The target was a DUF3703 domain-containing protein.

Target sequence: MSKFAKRIAPYVKSELEKADQLQKSGDYALAFTHLENAHVLGQAATYWHVKVHILMLRWGIKKNDRHEIFGQLIRIIGAAALTAIKGVPTGNTGGSNVSPIAVMPIKPEHEAIITMLKDKH

Starting minibinder sequence: DLETMEMLAMMAQLQVAAIEGLERAERAIEERDRREAEELGPEERERREDERDERGEPPLDEVRFMKEAKKDNLEIILALYEASQ

Computed backbone of the complex, before any changes:
């Protein structure tokens, strides 16, 4: 795992755990917002980028959301190549309703975390 | 329906190509790591690993993870293709 992937891991895992707990309690919509947060935090790290899309795919399967299933299948196909070439736009939440190249505003708290960890050499 | 089957077939082809690329990368990394383990001390190996990390090159464990993730993705694509026949 890359050094950035290790540094961002606690923050990504925190969002993923919230998503898992909410999905288990039946709050699928709120669970997905935490998957989106995890995608924003981890998208520059190939490991987390692929992992989050796998979890979004599982969310779509459980919800029987055909649009999300197909969108995540496509994103998993392209994930490693786009991350390696820095093709993923800043702030992309990763949902199927969002273009994989769309530039979106980053929440200030996510931007602070990402900036802090990238400044650490 | 035919449009869905055509899309799934295209997705499967792209996924196979990606898996084959990751298999080639995996073999190349394994050979490089074997050669460096034979030729270099631990400190020089770590320095080279740090340089590769700074360039954004995926380590062997990430290449393997991505390969397995794409294999799992392909299985789902093929299952959906079978179900749509």
């Amino acid at each position: 795992m890359s050094k950035f992937a290790k540094r961002i891991a606690p923050y990504v895992k925190s969002e993923l755990e919230k998503a898992d707990q909410l999905q288990k309690s039946g709050d699928y919509a709120l669970a997905f917002t935490h998957l989106e947060n995890a995608h924003v935090l981890g998208q520059a790290a190939t490991y987390w980028h692929v992992k989050v899309h796998i979890l979004m795919l599982r969310w779509g399967i459980k919800k029987n959301d055909r649009h999300e299933i197909f969108g995540q299948l496509i994103r998993i196909i392209g994930a490693a190549a786009l991350t390696a070439i820095k093709g993923v736009p800043t702030g992309n939440t990763g949902g199927s309703n969002v273009s994989p190249i769309a530039v979106m505003p980053i929440k200030p708290e996510h931007e602070a975390i990402i900036t802090m960890l990238k400044d650490k050499h | 329906d035919l449009e869905t089957m055509e899309m799934l077939a295209m997705m499967a082809q792209l996924q196979v190509a990606a898996i084959e690329g990751l298999e080639r990368a995996e073999r190349a990394i394994e050979e490089r790591d074997r050669r460096e383990a034979e030729e270099l001390g631990p400190e020089e190996r770590e320095r080279r690993e740090d340089e590769r990390d700074e360039r954004g090159e995926p380590p062997l464990d990430e290449v393997r993870f991505m390969k397995e993730a794409k294999k799992d993705n392909l299985e789902i694509i093929l299952a959906l293709y079978e179900a749509s026949q």

All structures and mutational effects described here were computed, and none was measured experimentally.

The first candidate changed the binder's glutamine 13 to lysine, at a position in helix 1 that had no persistent contact with the target. The mutation was predicted to be beneficial. Lys13 made no lasting contact either, so the interface offered no explanation for the gain. This became the parent sequence, the design on which further mutations were made and against which they were judged.

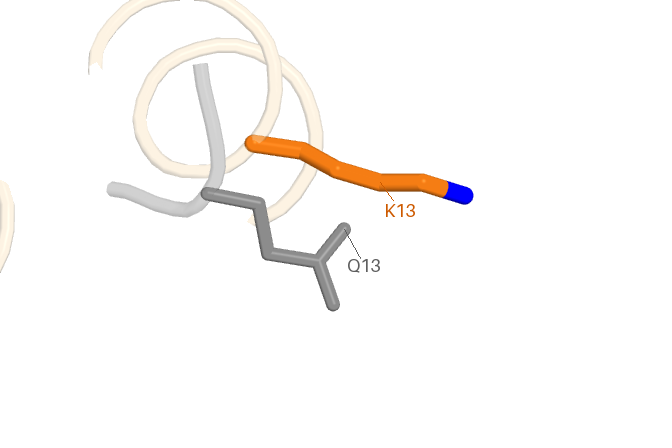
Glutamine 13 to lysine, with the old side chain in gray and the new in orange; target residues, blue in the close-ups, are too distant to appear here. Each close-up shows one of several predicted models, with close polar atoms joined by dashes; the text goes by what most predictions agree on, which may be fewer bonds.

Glycine 21 to asparagine altered another helix 1 residue without a steady partner on the target. Its predicted effect was neutral. Asn21 did not engage the target either, and the glycine stayed.

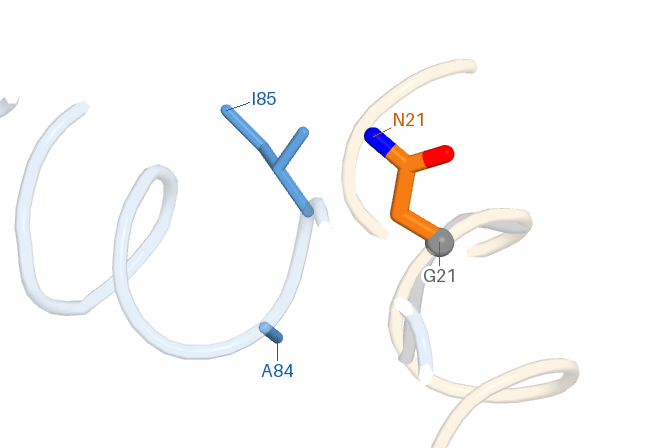
Glycine 21 to asparagine, with target Ala84 and Ile85.

The next candidate combined lysine 70 to serine and leucine 80 to arginine, both in helix 3. Lys70 had hydrogen-bonded to the target backbone at Ile76, Ile77 and Ala79, while Leu80 had grazed target Ile69 and Leu73. Together the mutations were predicted to be beneficial, and both entered the parent sequence.

Ser70 only brushed target Ala80, and Arg80 lay against target Ile69, close to the like charge of target Arg66. Elsewhere, binder Ala18 gained contact with target Ala80 and Ala81, and binder Leu22 with target Ala80, while binder Glu62, Phe65 and Met66 lost target Tyr47, Lys51 and Thr46, respectively. Removing the long lysine may have let helix 1 settle closer to the target, but neither mutation was tried alone.

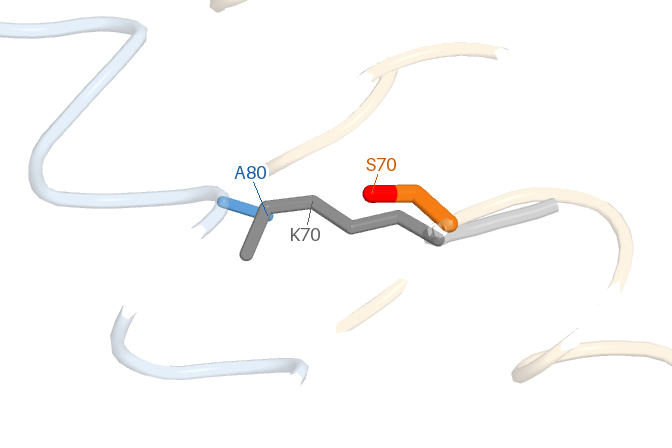
Lysine 70 to serine beside target Ala80, with the old binder superposed on the new pose.

Near the start of helix 1, glutamate 3 to aspartate shortened a side chain that had no regular contact with the target. The prediction was neutral. Asp3 kept the charge and remained unengaged, and although binder Met11 lost its contact with target Phe70, this seemed to matter little. The mutation was not retained.

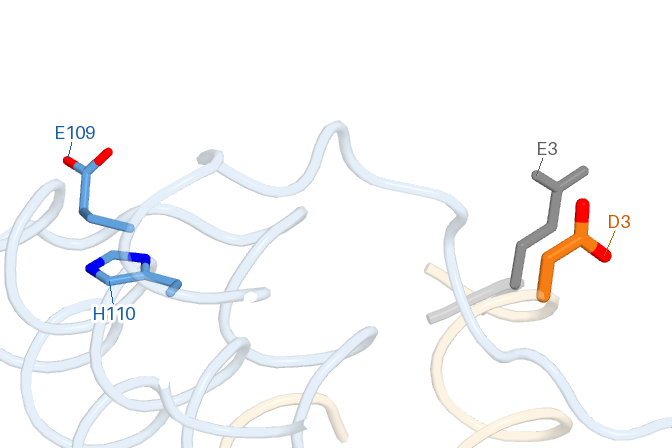
Glutamate 3 to aspartate, with target Glu109 and His110.

Methionine 66 to valine changed a helix 3 residue that rested against target Val50, Ala79, Ala80 and Thr83. This candidate was predicted to be beneficial and became the parent sequence. Val66 kept all those partners except Ala79, while binder Glu62 recovered target Tyr47 and binder Phe65 recovered target Lys51. A compact hydrophobic side chain probably suited this patch of small residues, leaving room for its neighbors to approach the target.

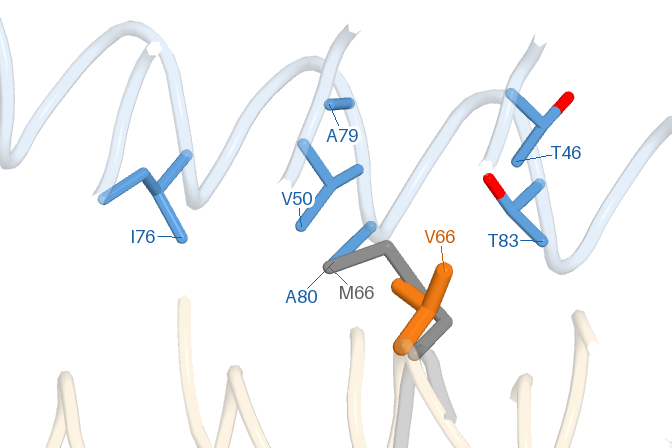
Methionine 66 to valine among target Val50, Ala79, Ala80 and Thr83.

Further along helix 3 came asparagine 73 to tryptophan. The binder's Asn73 had hydrogen-bonded to the backbone of the target's Leu73 and packed against that residue and target Ile76. The change was predicted to be strongly deleterious and was dropped. Trp73 reached target Val50, Ile54 and Ile76 without the hydrogen bond, while binder Pro58 lost target Thr83 and binder Ile76 lost target Leu73. The bulky indole may have wedged the surfaces out of register.

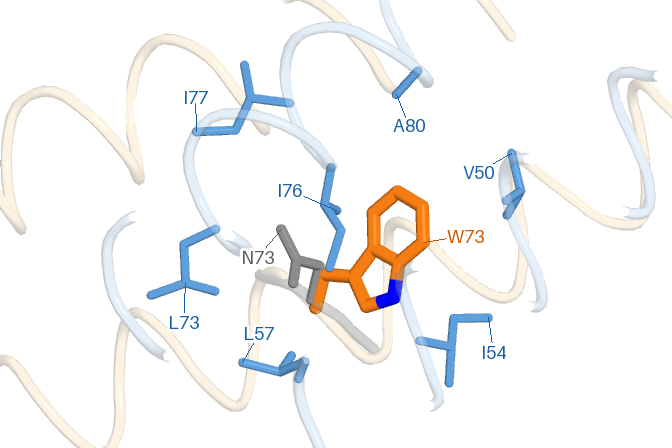
Asparagine 73 to tryptophan, with target Val50, Ile54, Leu73 and Ile76.

Isoleucine 29 to histidine was then paired with asparagine 73 to aspartate. Ile29, in helix 1, had touched target Gly87 and Pro89, and Asn73 had its hydrogen bond and packing at target Leu73 and Ile76. The pair came out neutral in the prediction and was not kept. His29 hydrogen-bonded to the backbone of target Gly87, and Asp73 preserved the packing but not the hydrogen bond. Binder Ala69 gained target Ile54, while binder Met11 lost target Phe70. Aspartate plausibly fitted because it matches asparagine in size, though opposing effects of the mutations could have cancelled.

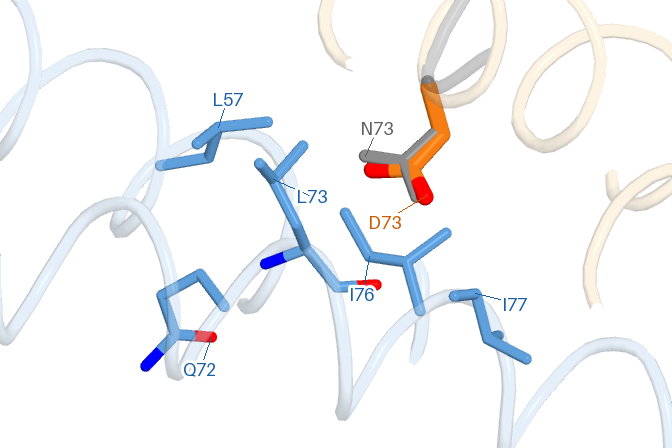
Asparagine 73 to aspartate near target Leu73 and Ile76, with the old binder superposed on the new pose.

Another candidate carried alanine 28 to arginine in helix 1 and alanine 83 to lysine in helix 3. Ala28 had contacted target Pro89, whereas Ala83 had no consistent partner. The computed effect was neutral, leaving the parent sequence unchanged. Arg28 lay along target Val88 and Pro89 and hydrogen-bonded to the backbone of target Gly87, and Lys83 stayed free. Binder Ile29 lost its own contact with Gly87, so one interaction may simply have replaced another.

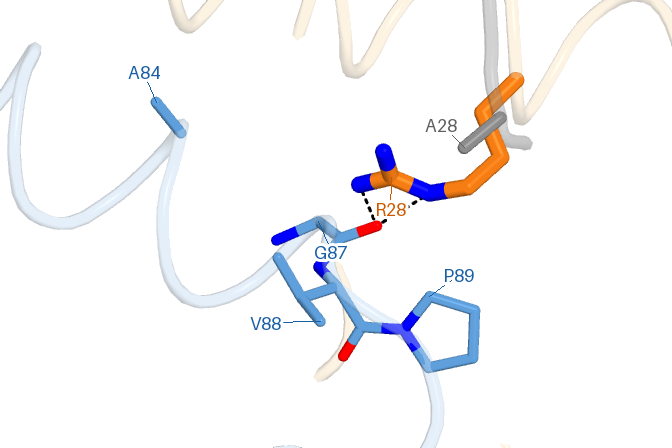
Alanine 28 to arginine, with target Gly87, Val88 and Pro89.

Alanine 28 to isoleucine revisited the position beside target Pro89 on its own. It too was predicted to be neutral and was set aside. Ile28 covered target Val88 as well as Pro89, while binder Val66 lost target Val50. Extra bulk against this target loop apparently brought no net advantage.

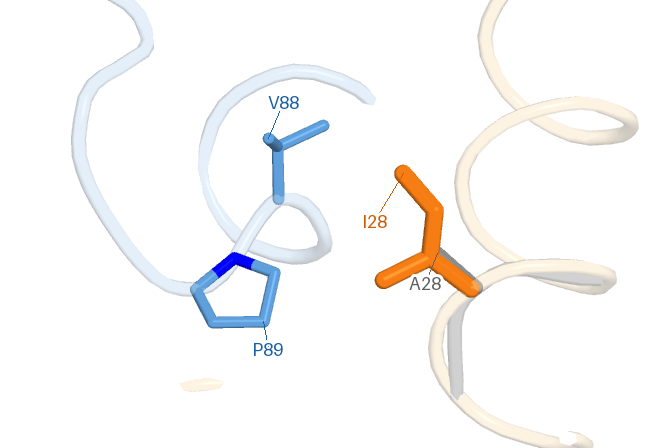
Alanine 28 to isoleucine near target Val88 and Pro89, with the old binder superposed on the new pose.

Glutamate 62 to leucine replaced a helix 3 residue that packed against target Met1 and Tyr47 and hydrogen-bonded to the backbone of target Ser2. A strongly deleterious effect was predicted, and the glutamate was kept. The complex could not be modelled reliably, so no new contacts could be read. Leucine's side chain cannot accept a hydrogen bond, which suggested that a polar anchor at the target's N-terminus had been lost.

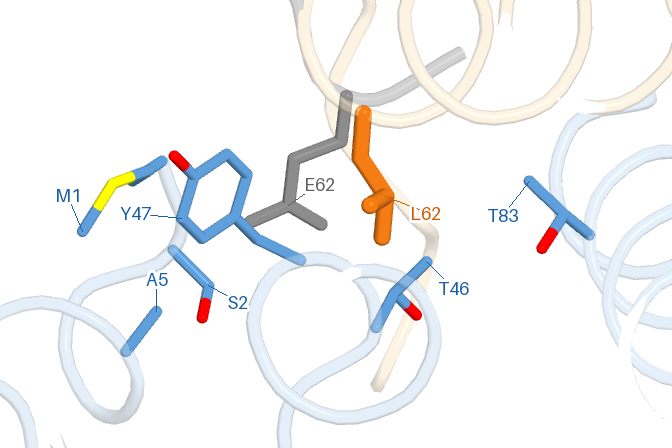
Glutamate 62 to leucine, with the variant placed on the parent's pose near target Met1, Ser2 and Tyr47.

With glutamate 62 to isoleucine, the same contacts to target Met1, Ser2 and Tyr47 were involved. This mutation was also predicted to be strongly deleterious and was discarded. Again no dependable binding geometry emerged. That differently branched hydrophobic residues fared alike pointed to a need for the carboxylate's polarity or reach.

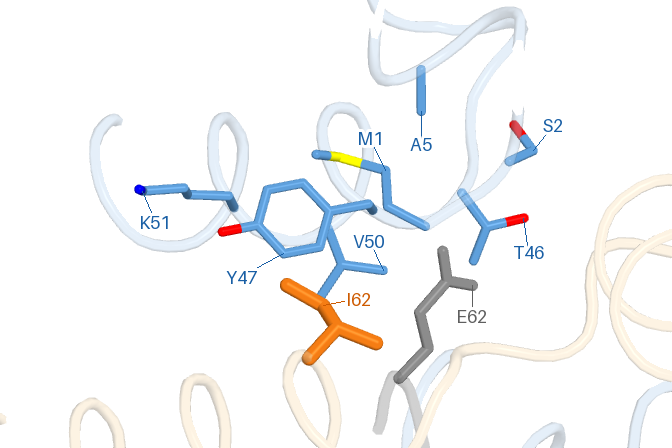
Glutamate 62 to isoleucine, with target Met1, Ser2 and Tyr47.

In the binder loop before helix 3, proline 59 to tryptophan enlarged a residue that touched target Met1. The candidate was predicted to be neutral and was not carried forward. Trp59 spanned target Met1 and Ser2, and binder Glu62 exchanged target Tyr47 for Thr46. There was probably room for a large ring beside the end of the target chain, but little to gain from it.

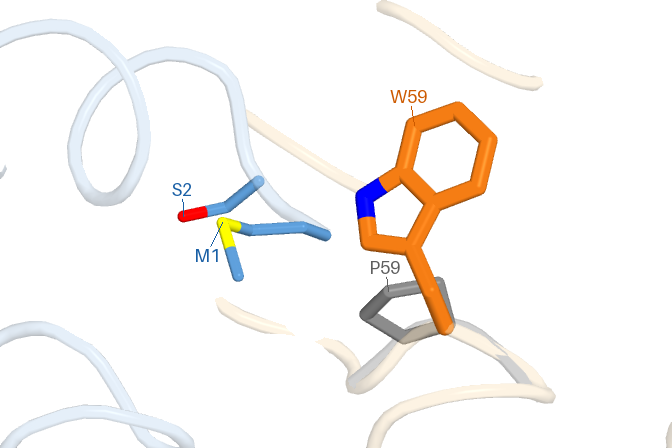
Proline 59 to tryptophan beside target Met1 and Ser2.

Leucine 14 to glutamine and phenylalanine 65 to tyrosine were made together. Leu14, in helix 1, had skimmed target Ile77, and Phe65, in helix 3, had sat against target Tyr47, Val50 and Lys51. Their combined effect was computed as neutral, and neither was adopted. Gln14 lightly touched target Ile77 and Val103, while Tyr65 held Tyr47 and Val50 but not Lys51. An aromatic ring of similar size likely preserved the packing that mattered.

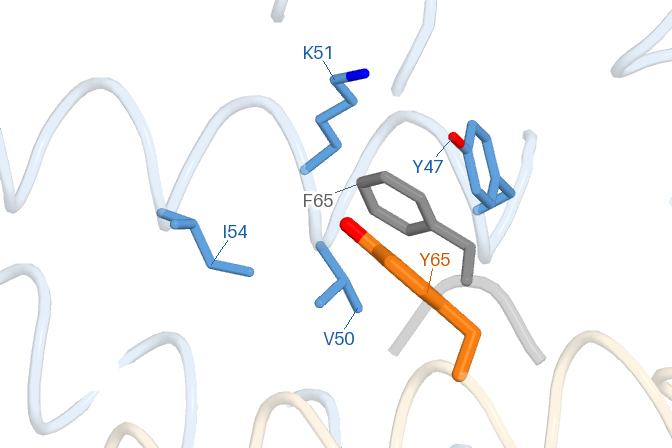
Phenylalanine 65 to tyrosine, with target Tyr47, Val50 and Lys51.

Arginine 32 to isoleucine removed a charge from helix 1 where it met target Pro89. The predicted result was neutral, so the arginine remained. Ile32 still met Pro89, binder Glu57 gained a hydrogen bond to target Thr90, and binder Ile29 lost target Gly87. The proline seemed to accept aliphatic carbons from either side chain.

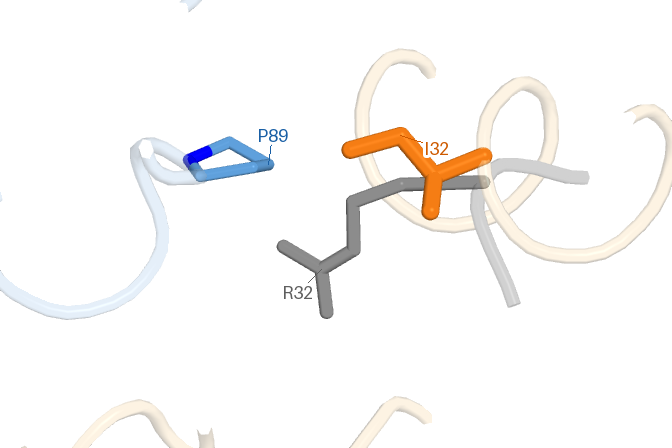
Arginine 32 to isoleucine beside target Pro89.

Asparagine 73 to isoleucine returned to the binder residue that hydrogen-bonded to target Leu73 and packed against it and target Ile76. This substitution was predicted to be neutral and was not taken up. Ile73 retained only the contact with target Ile76, and the binder's own Ile76 lost target Leu73. The hydrogen bond therefore appeared dispensable, making size the likelier reason for the tryptophan result.

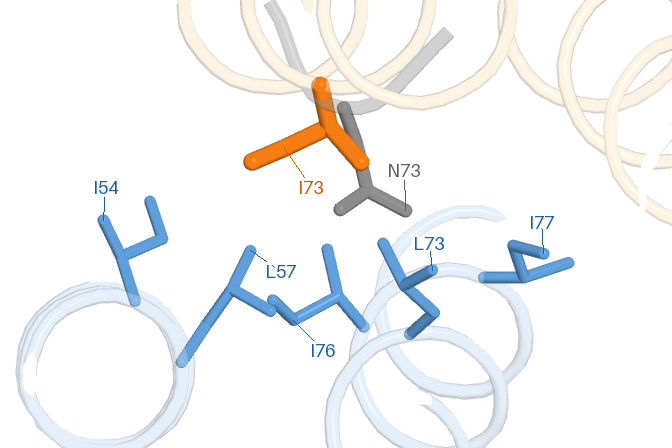
Asparagine 73 to isoleucine, with target Leu73, Ile76 and Ile77.

In the middle of helix 1, alanine 18 to tyrosine accompanied leucine 22 to serine. Ala18 had nestled against target Ala80 and Ala81, and Leu22 against target Ala80, Thr83 and Ala84. The prediction was strongly deleterious, and the parent sequence stood. No trustworthy pose was obtained. Tyrosine may have been too large for the close approach between helices, or serine may have removed needed hydrophobic surface, and the pairing could not separate these possibilities.

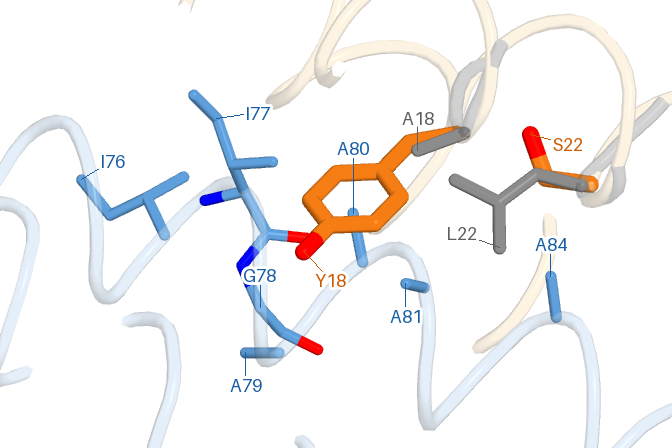
Alanine 18 to tyrosine and leucine 22 to serine, with the variant placed on the parent's pose near target Ala80, Ala81 and Ala84.

Methionine 11 to tyrosine was combined with phenylalanine 65 to aspartate. Met11, in helix 1, had lain among target Phe70, Leu73, Ile74 and Ile77, and Phe65 against target Tyr47, Val50 and Lys51. This candidate was predicted to be strongly deleterious and was rejected. Its placement on the target was too uncertain to assign contacts. A rigid ring might not have fitted where flexible methionine did, and a carboxylate would be costly to bury in place of phenylalanine; either or both could have been responsible.

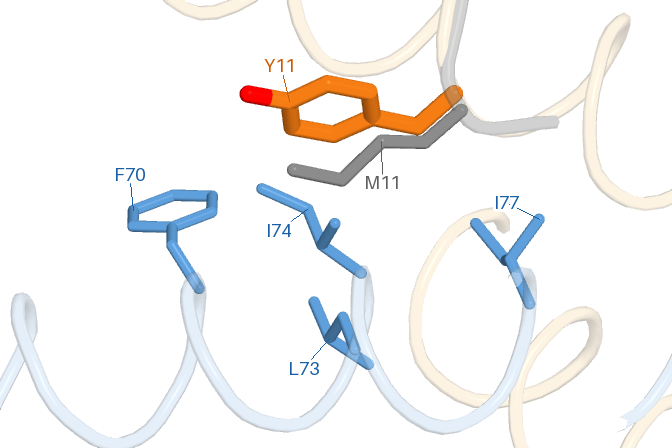
Methionine 11 to tyrosine, with the variant placed on the parent's pose near target Phe70, Leu73, Ile74 and Ile77.

Leucine 14 to tyrosine came with phenylalanine 65 to tryptophan. Leu14 had made only glancing contact with target Ile77, while Phe65 had covered target Tyr47, Val50 and Lys51. The mutations were predicted to be deleterious and were not kept. Tyr14 remained marginal at Ile77, and Trp65 kept the phenylalanine's partners and added target Ile54, but binder Asp53 no longer packed against target Lys3. The larger ring may have shifted the binder near the target's N-terminus, although a contribution from Tyr14 could not be excluded.

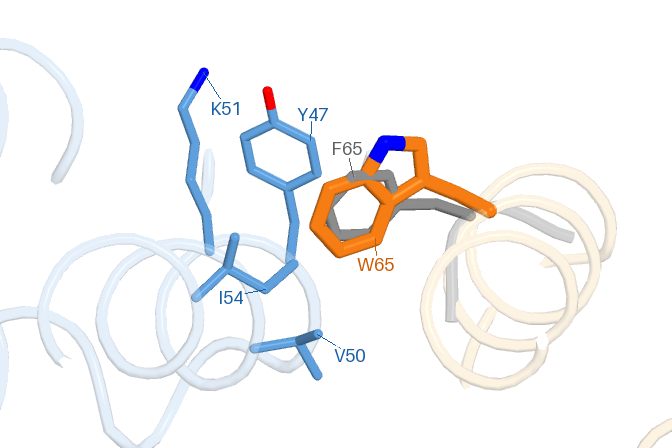
Phenylalanine 65 to tryptophan, with target Tyr47, Val50, Lys51 and Ile54.

The best design overall carried glutamine 13 to lysine, methionine 66 to valine, lysine 70 to serine and leucine 80 to arginine. Relative to the start, this set was predicted to be strongly beneficial, and the interface was modelled with confidence.

Final sequence: DLETMEMLAMMAKLQVAAIEGLERAERAIEERDRREAEELGPEERERREDERDERGEPPLDEVRFVKEASKDNLEIILARYEASQ

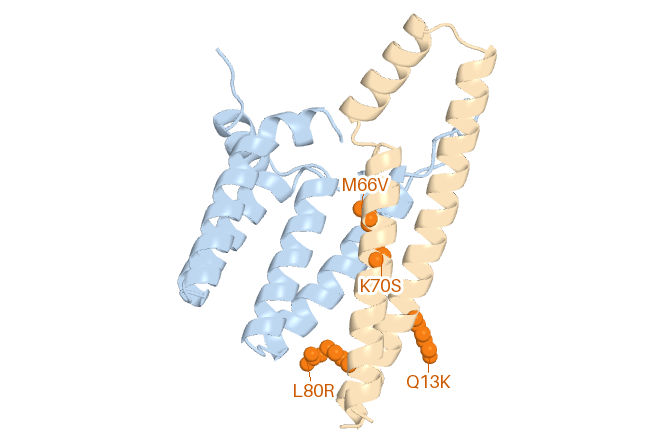
The whole final complex, with the target in pale blue, the binder in pale orange and the side chains that differ from the start as orange spheres.

Taken together, the predictions favored a binder that laid closely fitting hydrophobic side chains along the target's helices and held its N-terminus with acidic ones. In helix 1, Met7, Leu8 and Met11 gathered around target Phe70, while a small Ala18 and an aliphatic Leu22 met the alanine-rich surface around target Ala80. In helix 3, the preference was for a phenylalanine-sized ring at 65, compact valine over methionine at 66, and a modestly sized residue, polar or not, at 73. Ser70 and Arg80 were favored as a pair, and Lys13 for no reason evident at the interface.

The clearest single predicted requirement was binder Glu62 against target Met1 and Ser2, accompanied in the model by binder Asp50 and Asp53 at target Lys3. Mutations facing the target's Pro89 loop made little difference. The predictions argued against leucine or isoleucine at binder position 62 and tryptophan at 73, and, as pairs only, against Tyr18 with Ser22, Tyr11 with Asp65, and Tyr14 with Trp65.